# Nanobody mutations against a cupin type-2 domain-containing protein from the Terrabacteria group

Target sequence: MHREELMSTPQSWAGIVRTPPGSASGWHHHGEYDSYIYGISGKTRLEFGPGGKESLEGEPGDVLYIPKGIVHRELALGSEEGAAFLVRVGKGEPVINVDGPDE

Starting nanobody, numbered sequentially like the target: EVQLVESGGGLVQTGDSLRLSCAASGSLSKYFFTAWFRQAPGKQRELVARVDKSGRADYADFAKVRFTISRDTAKQTVYLQMSSLRPEDTAVYYCAVNKDYDAYWGQGTQVTVSS

A model of the two together, with the target as the first chain:
């Protein structure tokens, strides 16, 4: 995953995120950051909720919102590089890896 | 650093089955996903199937019915069982492991399906 910072303030960060085709994150949350994600290219599945059984899919042009503290993982779908515009609003450590969601 | 070696590819007829194997030089348990990808001539590499640490598998639409990913953690080996093969399945098949968006790839094994 490649992150390019476009701007930052004491309370926010904004940048472009690029992910390889078929890549995936582990389970994590963003601590005290709210995250807003505008899809530029590629299709992504977000998994969350009890047991990780809930999901949403994002396509180019979609906006996804991830509230602070919400455990999730993202999986790239299809064969193209993913790209998104990401805004984080908050403070502290932006990525906190965990073993998984609660039951 | 893990090394991955694929085997089991070859030339087969439409309708045949093949099992691909991927031997890992180290523990697969430290990776979030183990996966198979394929790349047909002139096309981008695409996901075929992946399996997470808990054994939950995820498949591309073309693979959901005909292909099965599995792994043997005692042997540090990942399998792709392919059935009802078609000419459009012709590709180099790659084994991969993934941790935190970092991926490690095998060299690939060729599968060719004649009509």
């Amino acid at each position: 995953m490649h992150r390019e910072e476009l701007m930052s303030t004491p309370q926010s960060w904004a940048g472009i995120v690029r992910t390889p085709p078929g890549s995936a994150s582990g389970w994590h949350h963003h601590g005290e950051y709210d995250s807003y994600i505008y899809g530029i290219s590629g299709k992504t599945r977000l998994e969350f909720g009890p047991g990780g059984k809930e999901s949403l899919e994002g396509e180019p042009g979609d906006v996804l919102y991830i509230p602070k503290g919400i455990v999730h993982r993202e999986l790239a779908l299809g064969s193209e590089e993913g790209a998104a515009f990401l805004v984080r609003v908050g403070k502290g450590e932006p990525v906190i890896n965990v073993d998984g969601p609660d039951e | 650093e893990v090394q991955l070696v694929e085997s089991g590819g070859g030339l087969v007829q439409t309708g045949d089955s093949l099992r691909l194997s991927c031997a890992a030089s180290g523990s697969l348990s430290k990776y979030f996903f183990t996966a198979w990808f394929r790349q047909a001539p002139g096309k981008q590499r695409e996901l075929v199937a992946r399996v997470d640490k808990s054994g939950r598998a995820d498949y591309a639409d073309f693979a959901k019915v005909r292909f099965t990913i599995s792994r043997d953690t005692a042997k540090q080996t990942v399998y792709l069982q392919m059935s009802s093969l078609r000419p459009e399945d012709t590709a180099v098949y790659y084994c991969a492991v993934n941790k935190d968006y970092d991926a490690y790839w095998g060299q690939g094994t060729q599968v060719t399906v004649s009509s």

All structures and binding outcomes here come from computational prediction, not from measurement.

## 1. D100->G

D100->G is predicted to impair binding relative to the starting design, which remains the current lead. In the binder's CDR3, D100 only grazes target N97, and the glycine variant cannot be placed reliably on the target. So light a contact does not explain the result, though glycine may make the loop too flexible.

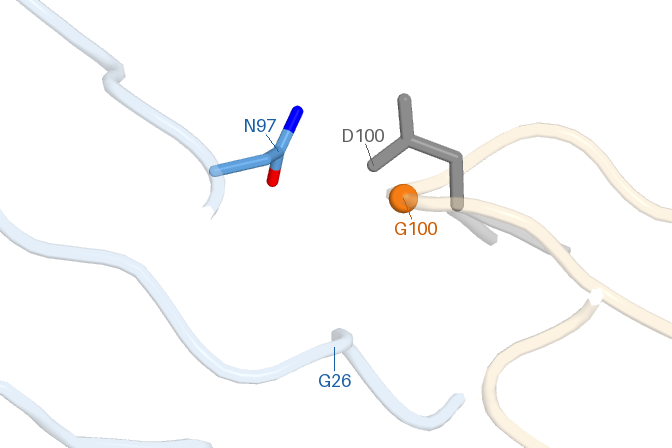
D100->G near target G26 and N97, with the old side chain gray, the new one orange and target residues blue. Only one of the repeated predictions is pictured each time, with dashes for its possible hydrogen bonds; some don't hold up in repeat predictions, and the text doesn't count them.

## 2. D100->R + Y101->N

Together, D100->R + Y101->N are predicted to impair binding severely and are dropped. The binder's Y101, also in CDR3, lies against target M1, T19, A24, S25 and E74. Asparagine offers much less surface, while arginine reverses the charge next door. The resulting complex is uncertain, and the two effects cannot be separated.

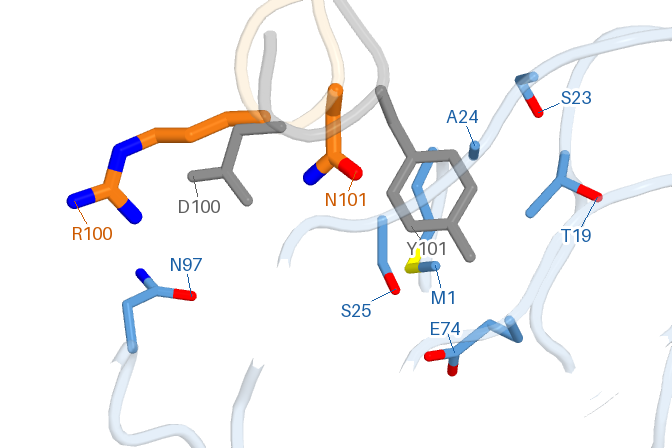
D100->R + Y101->N laid onto the earlier pose, near target M1, T19, A24, E74 and N97.

## 3. F32->H + R50->F

With F32->H + R50->F, binding is predicted to improve, and this variant becomes the current lead. In CDR1, F32 touches target S25 and G26, whereas histidine touches only G26. In CDR2, phenylalanine keeps R50's contact with target L75 and adds L77. Elsewhere, binder F33 reaches target R73, binder L47 reaches L77, and binder N98 gains a hydrogen bond to the G22 backbone. Neither mutation can be credited alone.

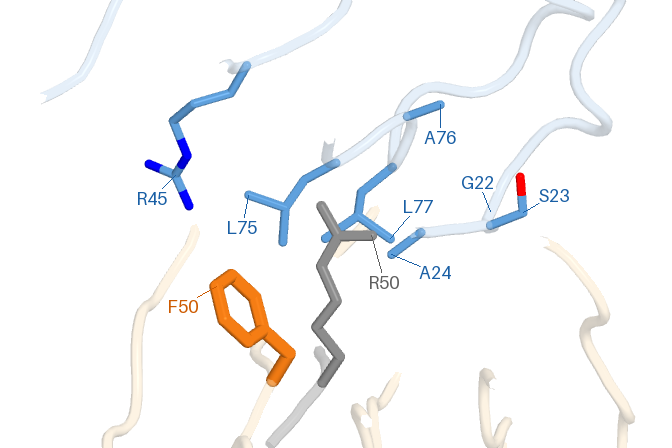
R50->F among target G22, R45, L75, A76 and L77.

## 4. N98->L

N98->L is predicted to impair binding sharply and is not kept. This CDR3 asparagine hydrogen-bonds to the backbone of target G22 and A24 and rests against S23. Leucine is similar in size but cannot make those bonds, which probably explains why the variant finds no dependable fit.

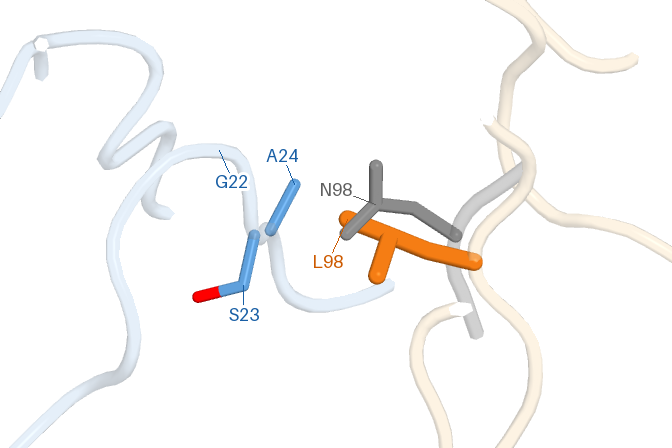
N98->L laid onto the earlier pose, beside target G22, S23 and A24.

## 5. F33->E + Y101->H

The pair F33->E + Y101->H is predicted to impair binding greatly, so the current lead stands. Binder F33, in CDR1, covers target A24, R73 and L75. Binder Y101 now also touches target S23, hydrogen-bonds to E74 and forms a backbone-to-backbone hydrogen bond with A24. No clear binding mode survives. Either the charge on a largely nonpolar patch or the smaller ring at 101 could be responsible.

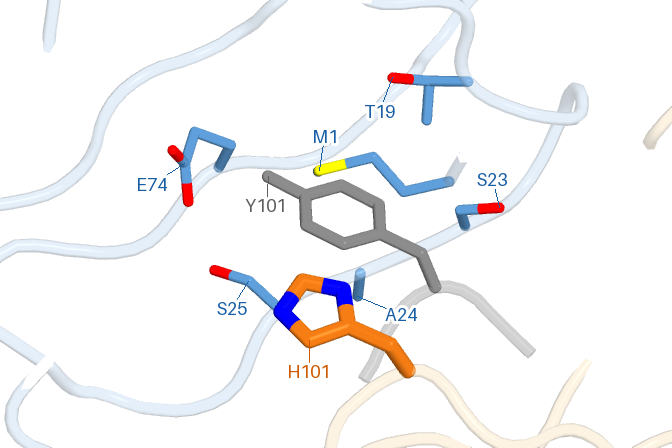
Y101->H near target M1, T19, A24, S25 and E74.

## 6. D52->G

For D52->G, the prediction is severely impaired binding, and the aspartate stays. D52 in the binder's CDR2 forms a salt bridge with target R73. Glycine removes the charge and may loosen the loop, either of which could leave the complex as poorly defined as it is.

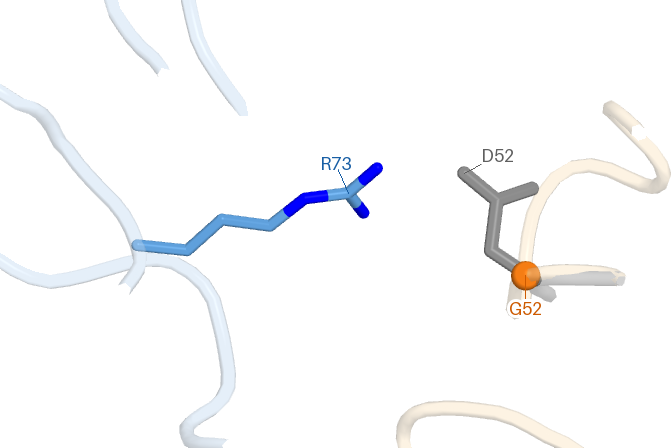
D52->G laid onto the earlier pose, opposite target R73.

## 7. N98->Y + Y101->E

N98->Y + Y101->E is predicted to impair binding heavily and is discarded. Tyrosine puts a bulky ring where the binder's small amide bonds to the backbone of target G22 and A24. Glutamate replaces the ring at 101 with a negative charge, potentially near target E74. The variant has no trustworthy placement, and either mutation might suffice to cause that.

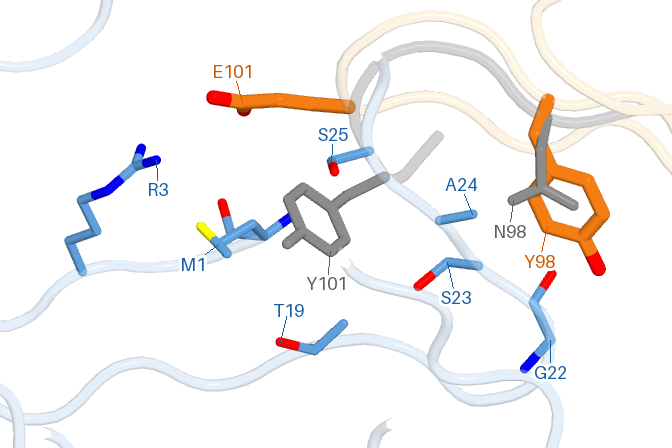
N98->Y + Y101->E laid onto the earlier pose, near target M1, T19, G22 and A24.

## 8. D58->V

Binding is predicted to be strongly impaired by D58->V, leaving the current lead unchanged. D58, in CDR2, forms a salt bridge with target R45 while lying near the like-charged target E47. Valine removes both interactions, and the complex becomes uncertain. The attraction appears to be worth more than the repulsion costs.

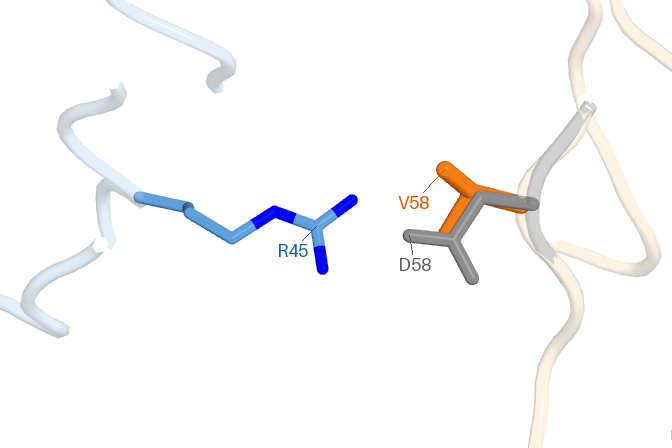
D58->V laid onto the earlier pose, opposite target R45.

## 9. H32->D

H32->D is predicted to improve binding and is carried forward. The binder's histidine and aspartate both rest against target G26, so the contacts do not explain the gain. A short polar side chain may simply suit this stretch of target loop, where glycine leaves the backbone accessible.

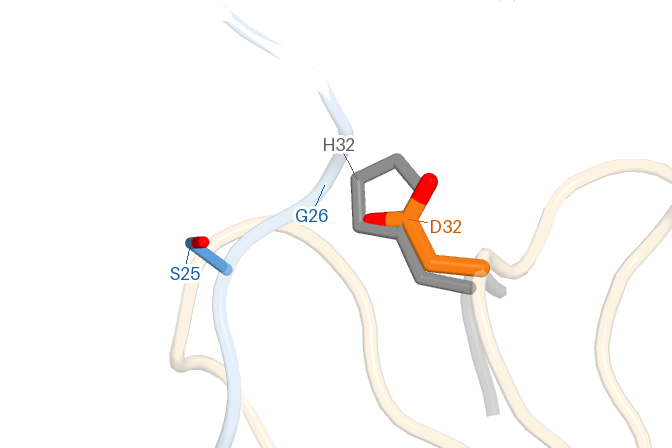
H32->D beside target S25 and G26.

## 10. F33->A

On its own, F33->A is predicted to impair binding greatly, and the current lead keeps F33. A methyl group cannot span target A24, R73 and L75 as the ring does, and the variant's position on the target is unresolved. That buried surface seems central to the interface.

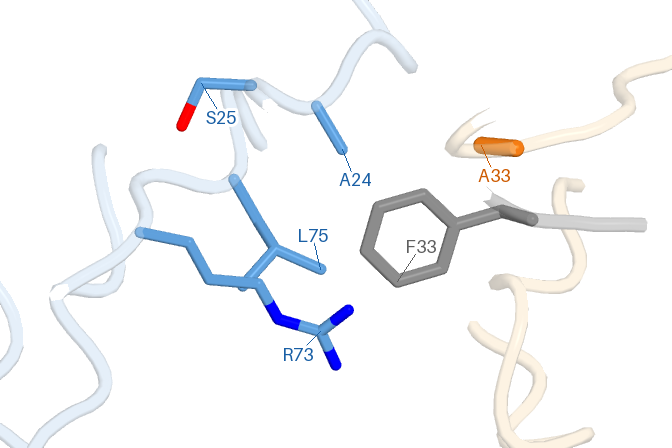
F33->A near target A24, S25, R73 and L75.

## 11. D32->N + R56->D

Combining D32->N + R56->D is predicted to impair binding severely, and neither is retained. Asparagine neutralizes the binder side chain beside target G26. R56, in CDR2, forms a salt bridge with target E47, despite sitting near target R45 and R73. Aspartate would face E47 with a like charge. That could account for the unreliable complex, although this step does not isolate it.

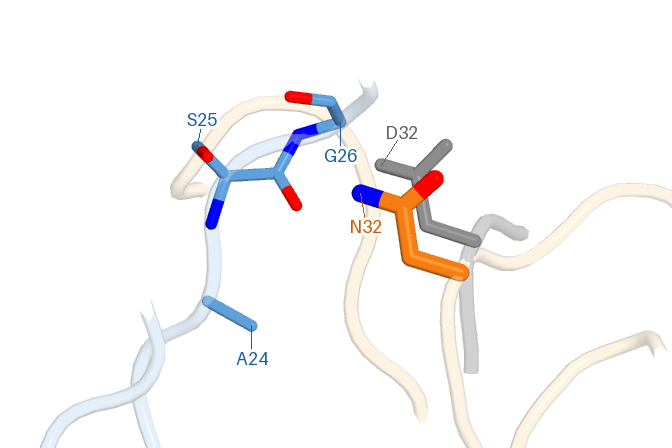
D32->N beside target A24, S25 and G26.

## 12. D32->R + D58->G

D32->R + D58->G is predicted to impair binding by a wide margin and is set aside. Arginine brings a long, positive side chain to the contact with target G26, and glycine removes the binder's salt bridge partner for target R45. No convincing arrangement emerges. The loss at 58 could be enough, as step 8 suggests, so arginine's share is unknown.

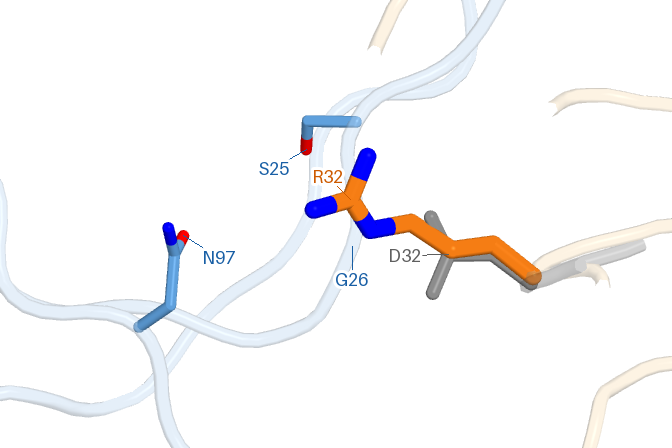
D32->R laid onto the earlier pose, near target S25, G26 and N97.

## 13. F33->Y

F33->Y is predicted to impair binding markedly, so phenylalanine remains. Tyrosine still touches target A24 and adds a hydrogen bond to its backbone, but loses R73 and L75. Binder N98 also loses its contact and hydrogen bond with A24, and binder L47 leaves target L77. The added hydroxyl seems to shift the ring and disturb its neighbors, costing more than the new bond returns.

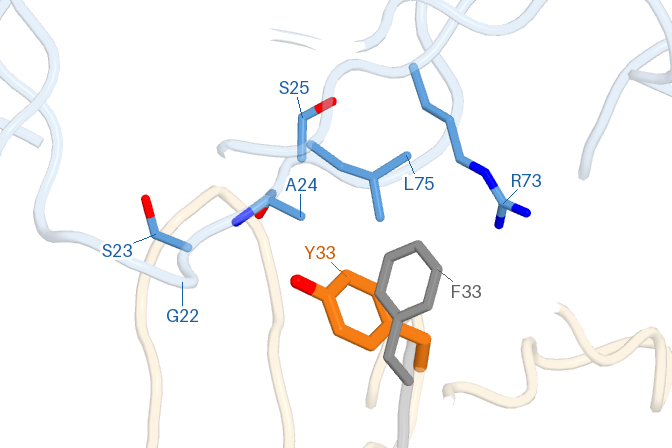
F33->Y near target A24, R73 and L75.

## 14. F50->R

The reversion F50->R is predicted to improve binding greatly and gives a new current lead. Phenylalanine touches target L77, whereas arginine lies along L75 and hydrogen-bonds to the backbone of target G22, S23 and A76. Binder L47 moves from target L77 to G22, and binder Q44 loses its contact and hydrogen bond with target S79.

The backbone bonds apparently outweigh these losses and the nearby positive charge of target R45. R50 lacks them in the starting design, so its value may depend on the residue at binder position 32.

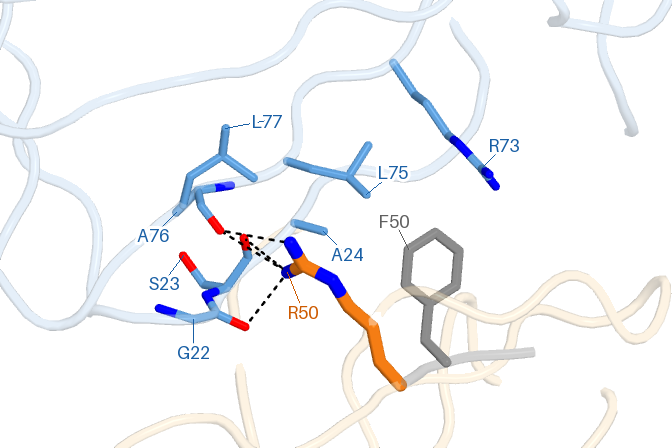
F50->R among target G22, S23, L75, A76 and L77.

## 15. Y101->D

With Y101->D, binding is predicted to be greatly impaired, and the mutation is not adopted. Aspartate forms a salt bridge with target R3 but gives up tyrosine's contacts with M1, T19 and S23 to S25, along with the hydrogen bonds to A24 and E74. An ion pair is apparently a poor substitute for this broad, snug fit.

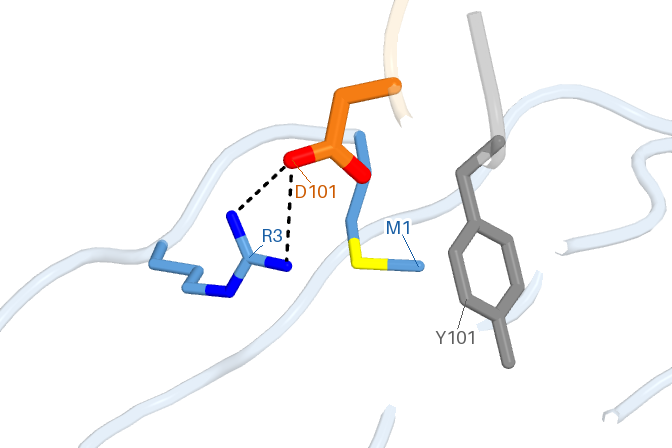
Y101->D near target M1 and R3, with the old binder laid onto the new pose.

## 16. D32->K

D32->K is predicted to impair binding sharply, so aspartate is retained. In the current lead, D32 both touches target G26 and hydrogen-bonds to its backbone. Lysine is longer and oppositely charged, and cannot accept a hydrogen bond as a carboxylate can. These differences plausibly explain why its complex is ill defined.

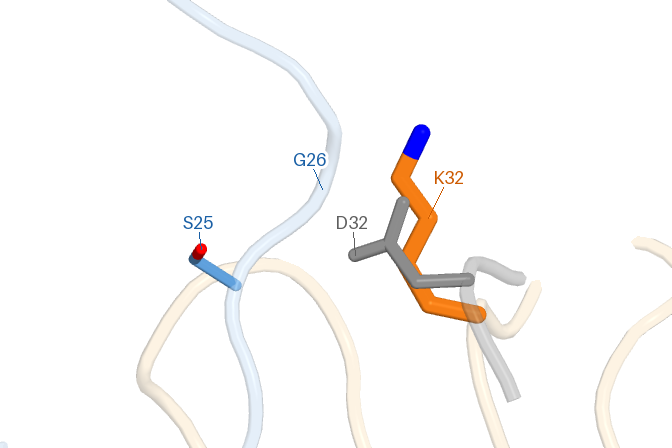
D32->K beside target S25 and G26.

## 17. D58->E

The substitution D58->E is predicted to impair binding strongly and is dropped. Glutamate keeps the salt bridge with target R45 but comes close to target E47. Binder Q44 regains its hydrogen bond to target S79, while R50 loses its bonds to the S23 and A76 backbone and L47 loses G22. The extra methylene seems to shift the interface, so length matters here as well as charge.

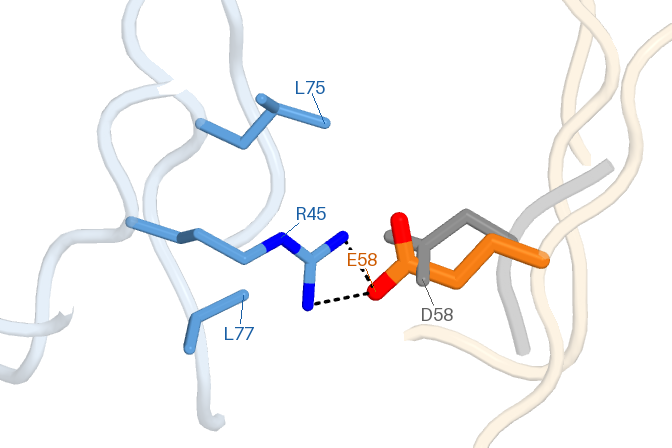
D58->E near target R45, L75 and L77.

## 18. D58->Y + Y101->F

For D58->Y + Y101->F, binding is predicted to be severely impaired, and the current lead is unchanged. Tyrosine at 58 leans on target R45 without a salt bridge. Phenylalanine at 101 preserves the ring contacts and the backbone bond with target A24, but loses the hydrogen bond to E74. Binder R50 also loses its bond to target S23, and L47 its contact with G22. Earlier steps make position 58 a likely contributor, but the missing hydroxyl may matter too.

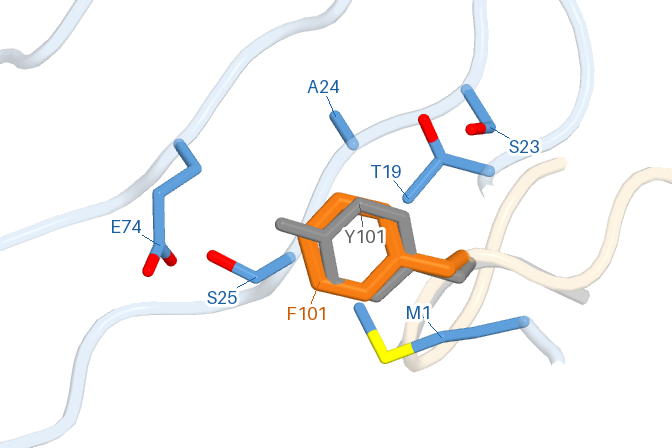
Y101->F near target M1, T19, A24, S25 and E74.

## Final design

The best design overall comes from step 14. It differs from the start only by F32->D, has a confidently modelled interface and is predicted to bind much better.

Final sequence: EVQLVESGGGLVQTGDSLRLSCAASGSLSKYDFTAWFRQAPGKQRELVARVDKSGRADYADFAKVRFTISRDTAKQTVYLQMSSLRPEDTAVYYCAVNKDYDAYWGQGTQVTVSS

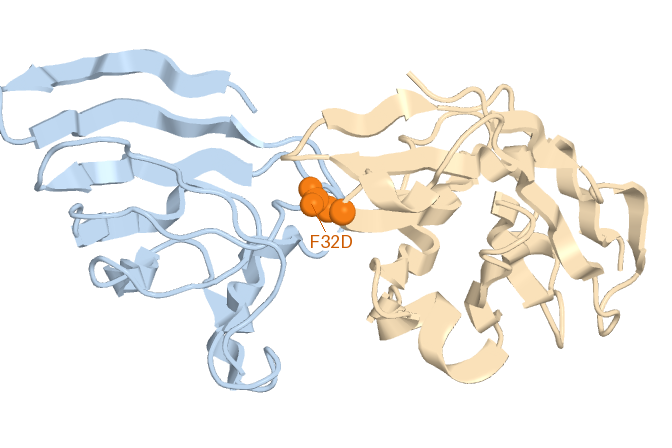
The final complex, with the target pale blue, the binder pale orange and the side chain that differs from the start as orange spheres.

## What the predictions favor against this target

The predictions favor a binder that grips the backbone of the target loop from G22 to G26. Short, acidic D32 bonds to G26, the N98 amide to A24, and R50 to G22 and S23 as well as A76. Aromatic rings supply the broad contacts: binder F33 over target A24, R73 and L75, and binder Y101 across M1, T19 and S23 to S25, with a hydrogen bond to E74. Binder framework residues F37 and L47 rest against target G22.

In CDR2, the favored charges complement the target's: binder D52 pairs with R73, D58 with R45 and R56 with E47, although R56 is only varied alongside another mutation.

The predictions disfavor lysine at binder position 32, a small side chain or an added hydroxyl at 33, leucine at 98, glycine at 52 or 100, and replacing the ring at 101 with an acid. At 58, both losing the charge and lengthening the side chain are best avoided. A new hydrogen bond or salt bridge is not expected to help if it displaces the packing and backbone bonds already in place.